# Designing a minibinder against a zinc finger CGNR domain-containing protein

The target is a zinc finger CGNR domain-containing protein.

Target sequence: MRIAVDLVNTHRDGAELLAGPDDLRRFLLDHAEPEPVSVTGAELAKVRVLRQRLRAVFEAERDVDAAAILNALFAEHATRPYLSDHDGAPWHLHVSTMDADWGRSLAALTAMGLAVLVAGRGFGVLRRCAAAGCELVFVATTPGRVRRFCSPACATRTRVSSYRDRHRGGGGRTAGAQPAG

Starting binder sequence: MTKEKALEFIDYLKEKYPEKFSESVREMMDYFLEEPEKYSQEFIRYFISFILSMSGLDELKKYLQ

All structures and outcomes described here come from computation, and none has been measured in an experiment.

## Glu35Gln, Phe47Tyr and Gln65Asn

What happens when the starting binder takes Phe47Tyr in helix 3, along with the loop changes Glu35Gln and Gln65Asn? This design is expected to be a much weaker binder, so the starting sequence remains the current lead.

In the lead, Phe47 rests against the target's Met112 and Val116, while Glu35 and Gln65 only graze the target. The new design cannot be placed on the target with confidence. A tyrosine hydroxyl may be unwelcome among nonpolar side chains, but the effects of the three changes cannot be separated.

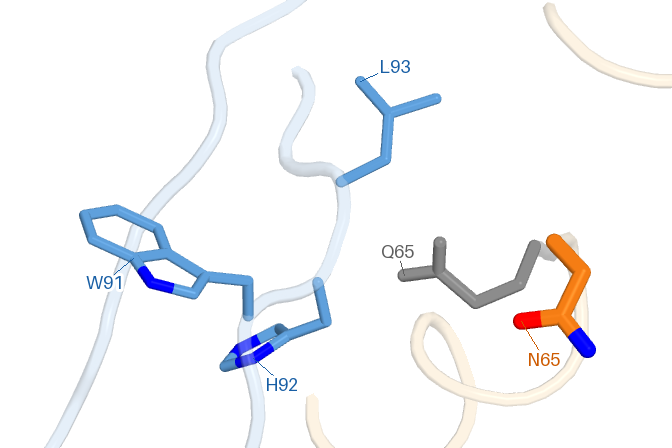
Gln65Asn is shown with the variant laid onto the earlier design's pose, the old side chain in gray, the new one in orange and the target's Trp91, His92 and Leu93 in blue. These views use one predicted model apiece and draw its polar contacts as dashes; the description keeps to bonds found in a majority of the models.

## Phe32Trp

How does a larger ring fare in the binder's helix 2? With Phe32Trp, the expectation is a weaker binder, and the current lead stays.

Phe32 only brushes the target's Val116, and with tryptophan there is no reliable model of the complex. So slight a contact does not explain the result, though the added bulk might disturb the packing around helix 2.

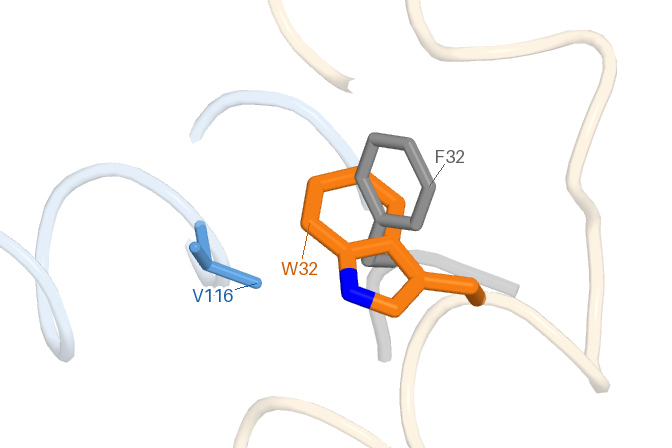
Phe32Trp is shown beside the target's Val116.

## Tyr31Glu

What if Tyr31Glu puts an acid in place of the neighbouring ring in helix 2? This design is also expected to be a weaker binder than the current lead, and it is set aside.

Tyr31 lies against the target's Met1, Val116, Leu117 and Arg121. Glutamate keeps only Val116 and forms no salt bridge with Arg121. Nearby contacts shift too: the binder's Glu27 gains a salt bridge to the target's Arg2 but loses a hydrogen bond to the backbone of Met1. A charged group probably covers this largely nonpolar patch poorly, even with an arginine close by.

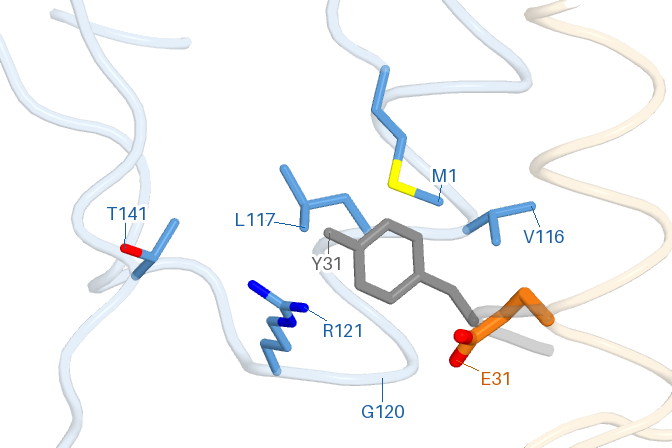
Tyr31Glu is shown among target residues including Met1, Val116, Leu117 and Arg121.

## Ser24Asp

And what does an acid do earlier in helix 2, with Ser24Asp? The result is expected to be a much stronger binder, and it becomes the current lead.

Serine sits against the target's Leu109. Aspartate instead engages the start of the target chain, hydrogen bonding to the backbone of Met1, Arg2 and Ile3 and nestling against the latter two. A carboxylate is a good acceptor for exposed backbone NH groups where a helix begins, which likely explains the gain.

Elsewhere in the binder, Glu27 gives up its own bonds to that backbone. Met28 and Phe32 now meet the target's Val116 as Phe47 leaves it, and Tyr39 adds a hydrogen bond to the backbone of the target's Gly120.

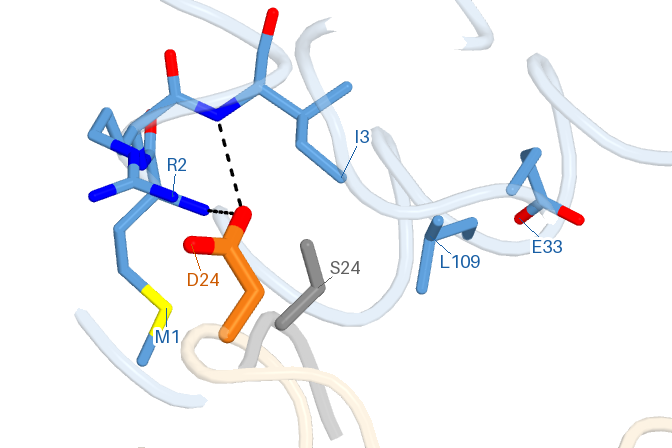
Ser24Asp is shown with the target's Met1, Arg2, Ile3, Glu33 and Leu109.

## Asp24Trp, Tyr39Met and Tyr46Ile

What follows from combining Asp24Trp in helix 2, Tyr39Met in the next loop and Tyr46Ile in helix 3? A much weaker binder is expected, and none of these changes is kept.

In the current lead, Asp24 bonds to the start of the target chain, Tyr39 bonds to the target backbone at Val116 and Gly120, and Tyr46 leans on the target's Met112. The new design has no dependable bound position. Tryptophan cannot accept hydrogen bonds as aspartate does, which is one plausible cause, but losing either tyrosine may also matter.

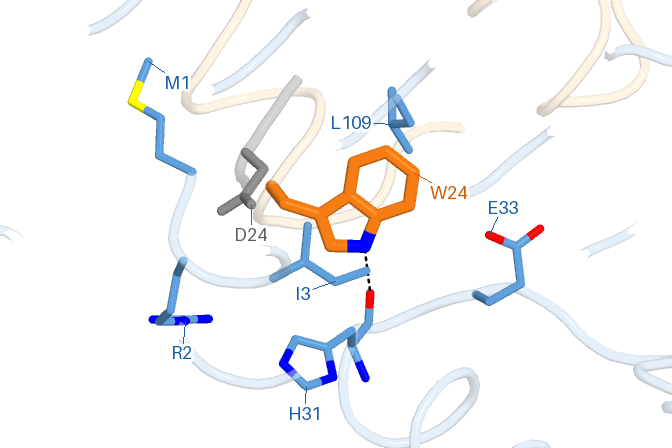
Asp24Trp is shown near target residues including Met1, Arg2, Ile3 and Leu109.

## Phe50Ser

How does the binder respond when Phe50Ser puts a small polar residue in helix 3? It is expected to be a weaker binder, so the current lead keeps its phenylalanine.

That ring covers the target's Ala108, Leu109 and Met112, a nonpolar stretch of helix. Serine scarcely reaches Met112. The likely cost is the loss of buried hydrophobic surface.

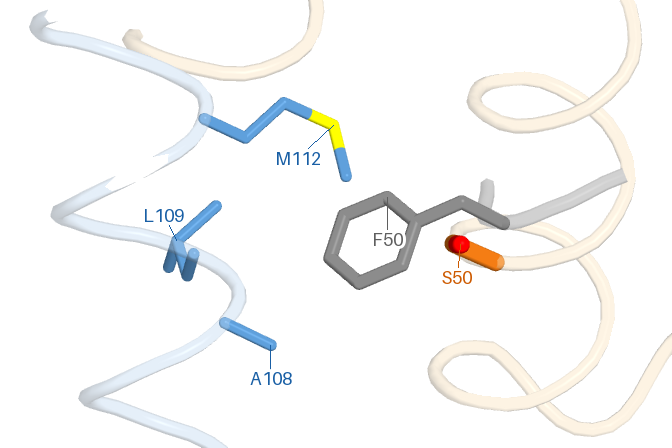
Phe50Ser is shown with the target's Ala108, Leu109 and Met112.

## Met28Arg, Tyr31Leu and Phe43Trp

Where do Met28Arg and Tyr31Leu in helix 2, together with Phe43Trp in helix 3, take the design? It is expected to be a far weaker binder, and the current lead stands.

All three original residues touch the target's Val116, and the binder's Met28 also fits against the target's Met1, Met112 and Gly113. After the changes, no trustworthy arrangement of the two proteins emerges. Burying arginine's charge on that nonpolar surface could be costly, although this design does not isolate it.

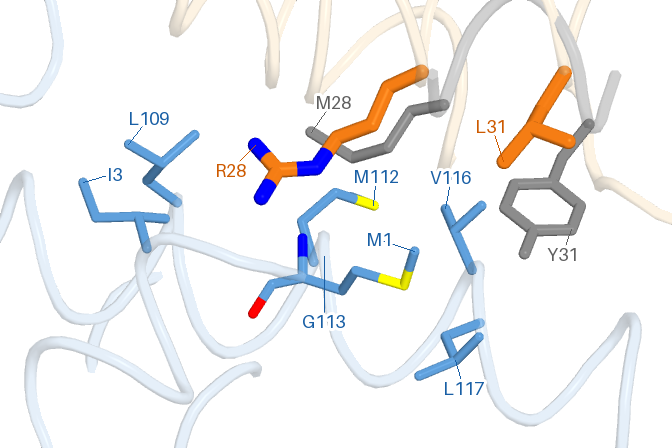
Met28Arg and Tyr31Leu are shown with target residues including Met1, Met112, Gly113, Val116 and Leu117.

## Phe43Trp, Phe47Ile and Ser49Leu

What about Phe43Trp, Phe47Ile and Ser49Leu, all within helix 3? Together they give what is expected to be a much weaker binder, and they are dropped.

Phe43 contacts the target's Met112 and Val116, whereas tryptophan meets Phe74 and Ala115 instead. Ile47 retains the contact with the target's Met112, and Leu49 just skims the target's Val95, where serine had no lasting partner. Both designs containing Phe43Trp fare badly, which casts suspicion on it, but it is never tested alone.

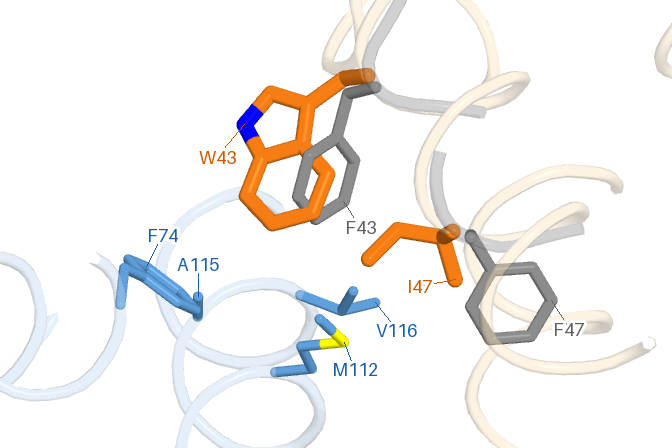
Phe43Trp and Phe47Ile are shown with the target's Phe74, Met112, Ala115 and Val116.

## Thr2Asn, Phe32Val and Met54Arg

What comes of Thr2Asn near the binder's N-terminus, Phe32Val in helix 2 and Met54Arg in helix 3? This design is expected to be a stronger binder, and all three changes pass into the current lead.

Like methionine, Arg54 lies against the target's Leu109, but it also hydrogen bonds to the side chain and backbone of the target's Ser105. Its long stem and polar tip seem suited to the edge of a nonpolar patch. The binder's Phe50 also picks up the target's Met98. Val32 largely withdraws from the target's Val116, and binder position 2 has no persistent contact before or after. Arginine offers the most visible explanation, but the credit belongs to the set.

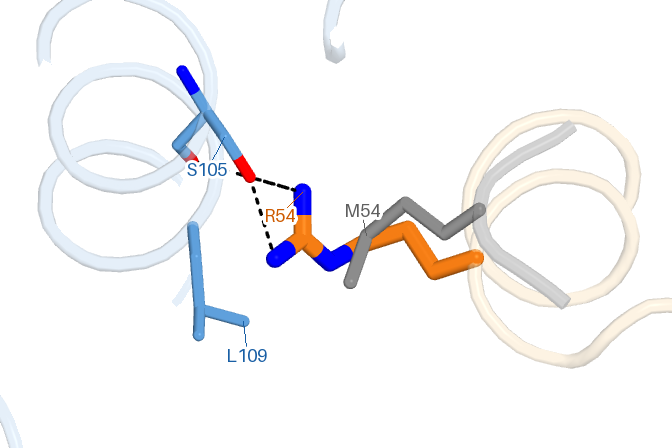
Met54Arg is shown with the target's Ser105 and Leu109.

## Glu19Asn, Asp24Ile and Met28Ile

How do Asp24Ile and Met28Ile in helix 2 work out alongside the loop change Glu19Asn? The expected result is a much weaker binder, leaving the current lead in place.

Ile24 touches the target's Met1, Ile3 and Leu109 but cannot make aspartate's hydrogen bonds to the backbone of Arg2 and Ile3. Ile28 keeps the target's Met112 and Gly113 while losing Met1 and Val116, and binder position 19 stays peripheral. The binder's Ser22 and Glu23 find new contacts, but its Tyr39 and Arg54 lose bonds to the target backbone. Nonpolar contact appears a poor substitute for the aspartate's bonds, though the shorter reach of Ile28 may contribute.

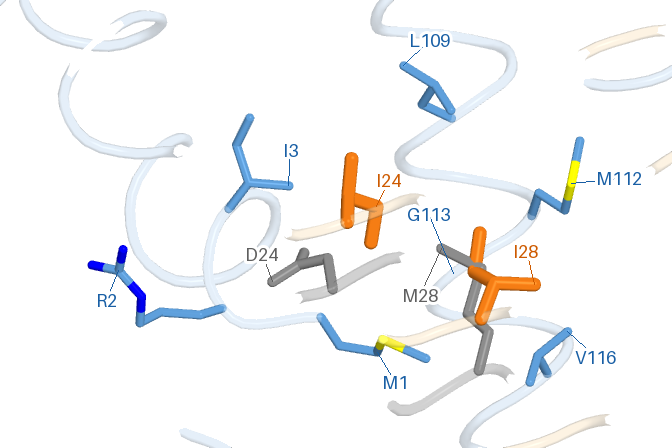
Met28Ile and Asp24Ile are shown with target residues including Met1, Arg2, Ile3, Met112 and Val116.

## Phe50Gln

What does Phe50Gln do in helix 3, with a polar side chain longer than serine? The design is expected to be a weaker binder than the current lead and is not carried forward.

Phe50 spans the target's Met98, Ala108, Leu109 and Met112. Glutamine holds only Met112, and the binder's Phe43 loses its contact with that residue. Taken together, serine and glutamine suggest that this site needs a broad hydrophobic face.

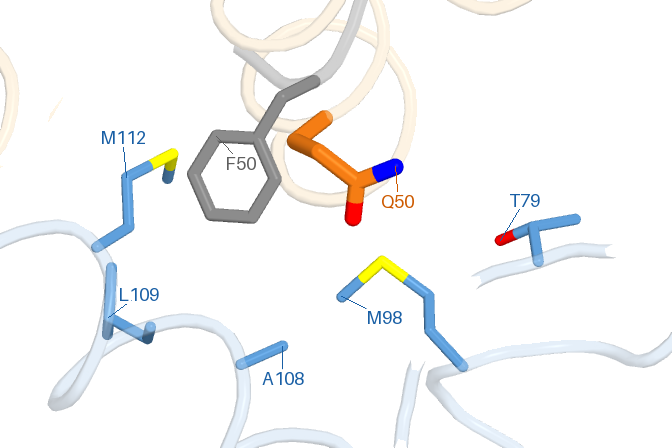
Phe50Gln is shown with the target's Thr79, Met98, Ala108, Leu109 and Met112.

## Glu19Ile, Glu35Arg and Tyr39Phe

What happens when the binder's loops take Glu19Ile, Glu35Arg and Tyr39Phe? Binding is expected to be about as strong as before, and the current lead is retained.

Phe39 still rests on the target's Val116 and Ala119, but without a hydroxyl it loses the bonds to the backbone of Val116 and Gly120. Arg35 now touches the target's Gly120 and bonds to its backbone, while Ile19 has no regular partner. The binder's Met28 and Tyr31 slip off the target's Val116, and its Lys38 trades a bond to the target's Gly120 for contact with Ala119. Gains and losses may roughly cancel.

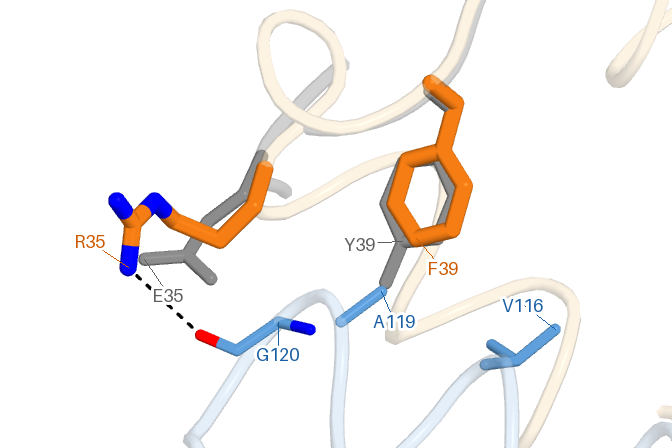
Tyr39Phe and Glu35Arg are shown with the target's Val116, Ala119 and Gly120.

## Glu19Lys

What is the effect of reversing a loop charge with Glu19Lys? The design is expected to be neither a stronger nor a weaker binder, so the current lead keeps glutamate.

Glu19 makes only glancing contact with the target's Glu33, and lysine makes none that persists. This position probably lies too far out for its charge to matter much.

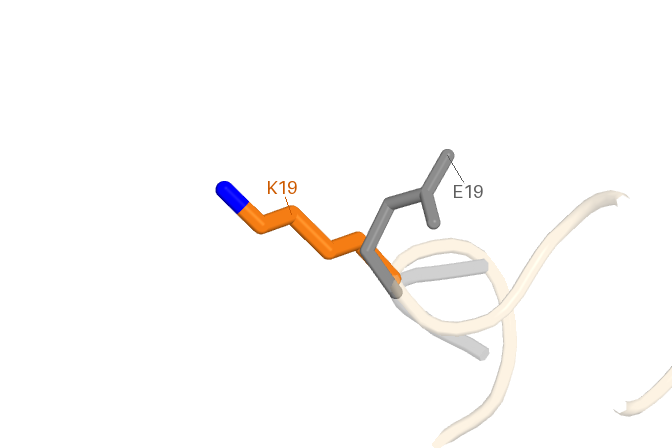
Glu19Lys is shown with no target residue close enough to be drawn.

## Tyr31Ile

How does Tyr31Ile, which puts a branched aliphatic residue in helix 2, compare? A stronger binder is expected, and this design becomes the current lead.

Isoleucine lets go of the target's Met1 but keeps Val116, Leu117 and Arg121. In the adjoining binder loop, Glu35 and Tyr39 settle against the target's Gly120, and Lys38 reaches the target's Ala119 while losing its bond to the Gly120 backbone. A compact hydrophobic residue may let the loop sit closer while still covering the patch that glutamate largely gave up.

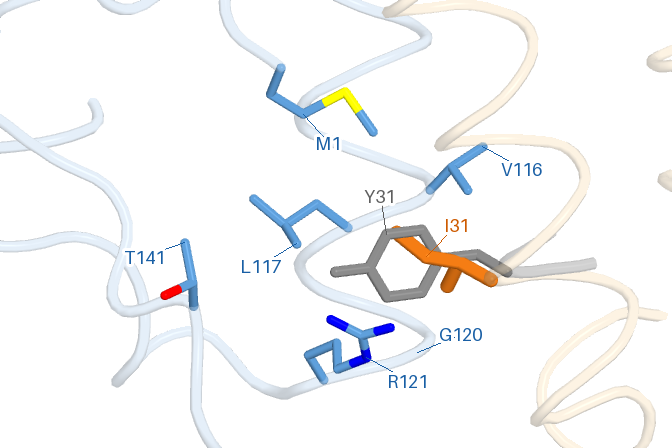
Tyr31Ile is shown with target residues including Met1, Val116, Leu117, Gly120 and Arg121.

## Glu34Pro

What does Glu34Pro do at the end of helix 2? It is expected to make a weaker binder, and the current lead is unchanged.

Glu34 forms a salt bridge with the target's Arg121, whereas proline has no sustained contact. The loop packing gained with Ile31 also disappears, although the binder's Lys38 recovers its bond to the target's Gly120. The lost charge pair, proline's constraint on the backbone, or both could be responsible.

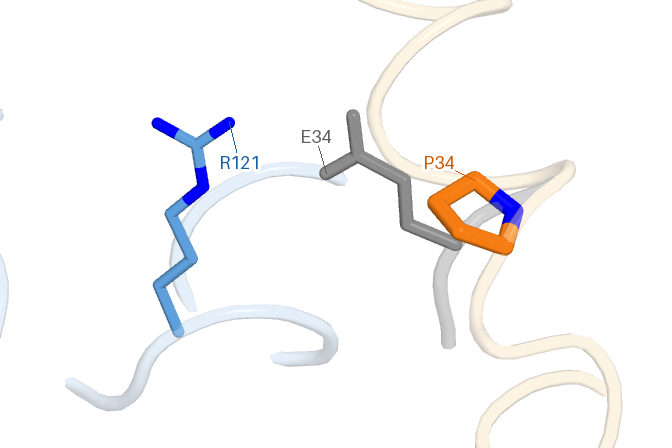
Glu34Pro is shown with the target's Arg121.

## What the target wants from a binder

The best design overall carries Thr2Asn, Ser24Asp, Tyr31Ile, Phe32Val and Met54Arg. It is expected to be a much stronger binder than the starting sequence, and its interface is modelled with confidence.

Final binder sequence: MNKEKALEFIDYLKEKYPEKFSEDVREMMDIVLEEPEKYSQEFIRYFISFILSRSGLDELKKYLQ

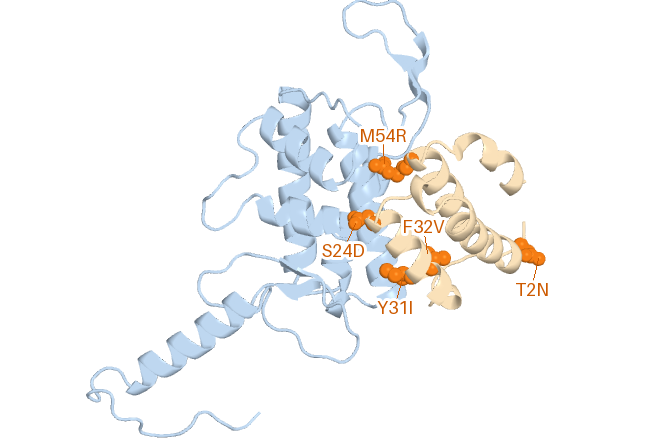
The whole final complex is shown with the target in pale blue, the binder in pale orange and the side chains that differ from the start as orange spheres.

The predictions favor hydrophobic cover for the target helix running from Ala108 to Leu117, supplied by the binder's Met28, Ile31, Phe43, Tyr46, Phe47 and Phe50. The clearest preferences are for a large nonpolar ring at position 50 and a compact hydrophobic side chain at 31. The other residues in this group are changed only in combinations, so their individual roles are less certain.

Around that core, the predictions favor well-placed polar groups, above all an aspartate at binder position 24 to accept hydrogen bonds from the target's N-terminal backbone. The binder's Glu34 pairs with the target's Arg121, and its Arg54, which arrives with other changes, bonds to the target's Ser105. An aromatic residue at binder position 39 covers the target's Val116 and Ala119, while position 19 appears tolerant.

The changes to avoid in the binder, as far as the predictions go, are serine or glutamine at 50, glutamate at 31, tryptophan at 32 and proline at 34. Combinations that put a hydrophobic residue at 24, or replace Met28, Phe43 or Phe47, are also expected to give much weaker binders.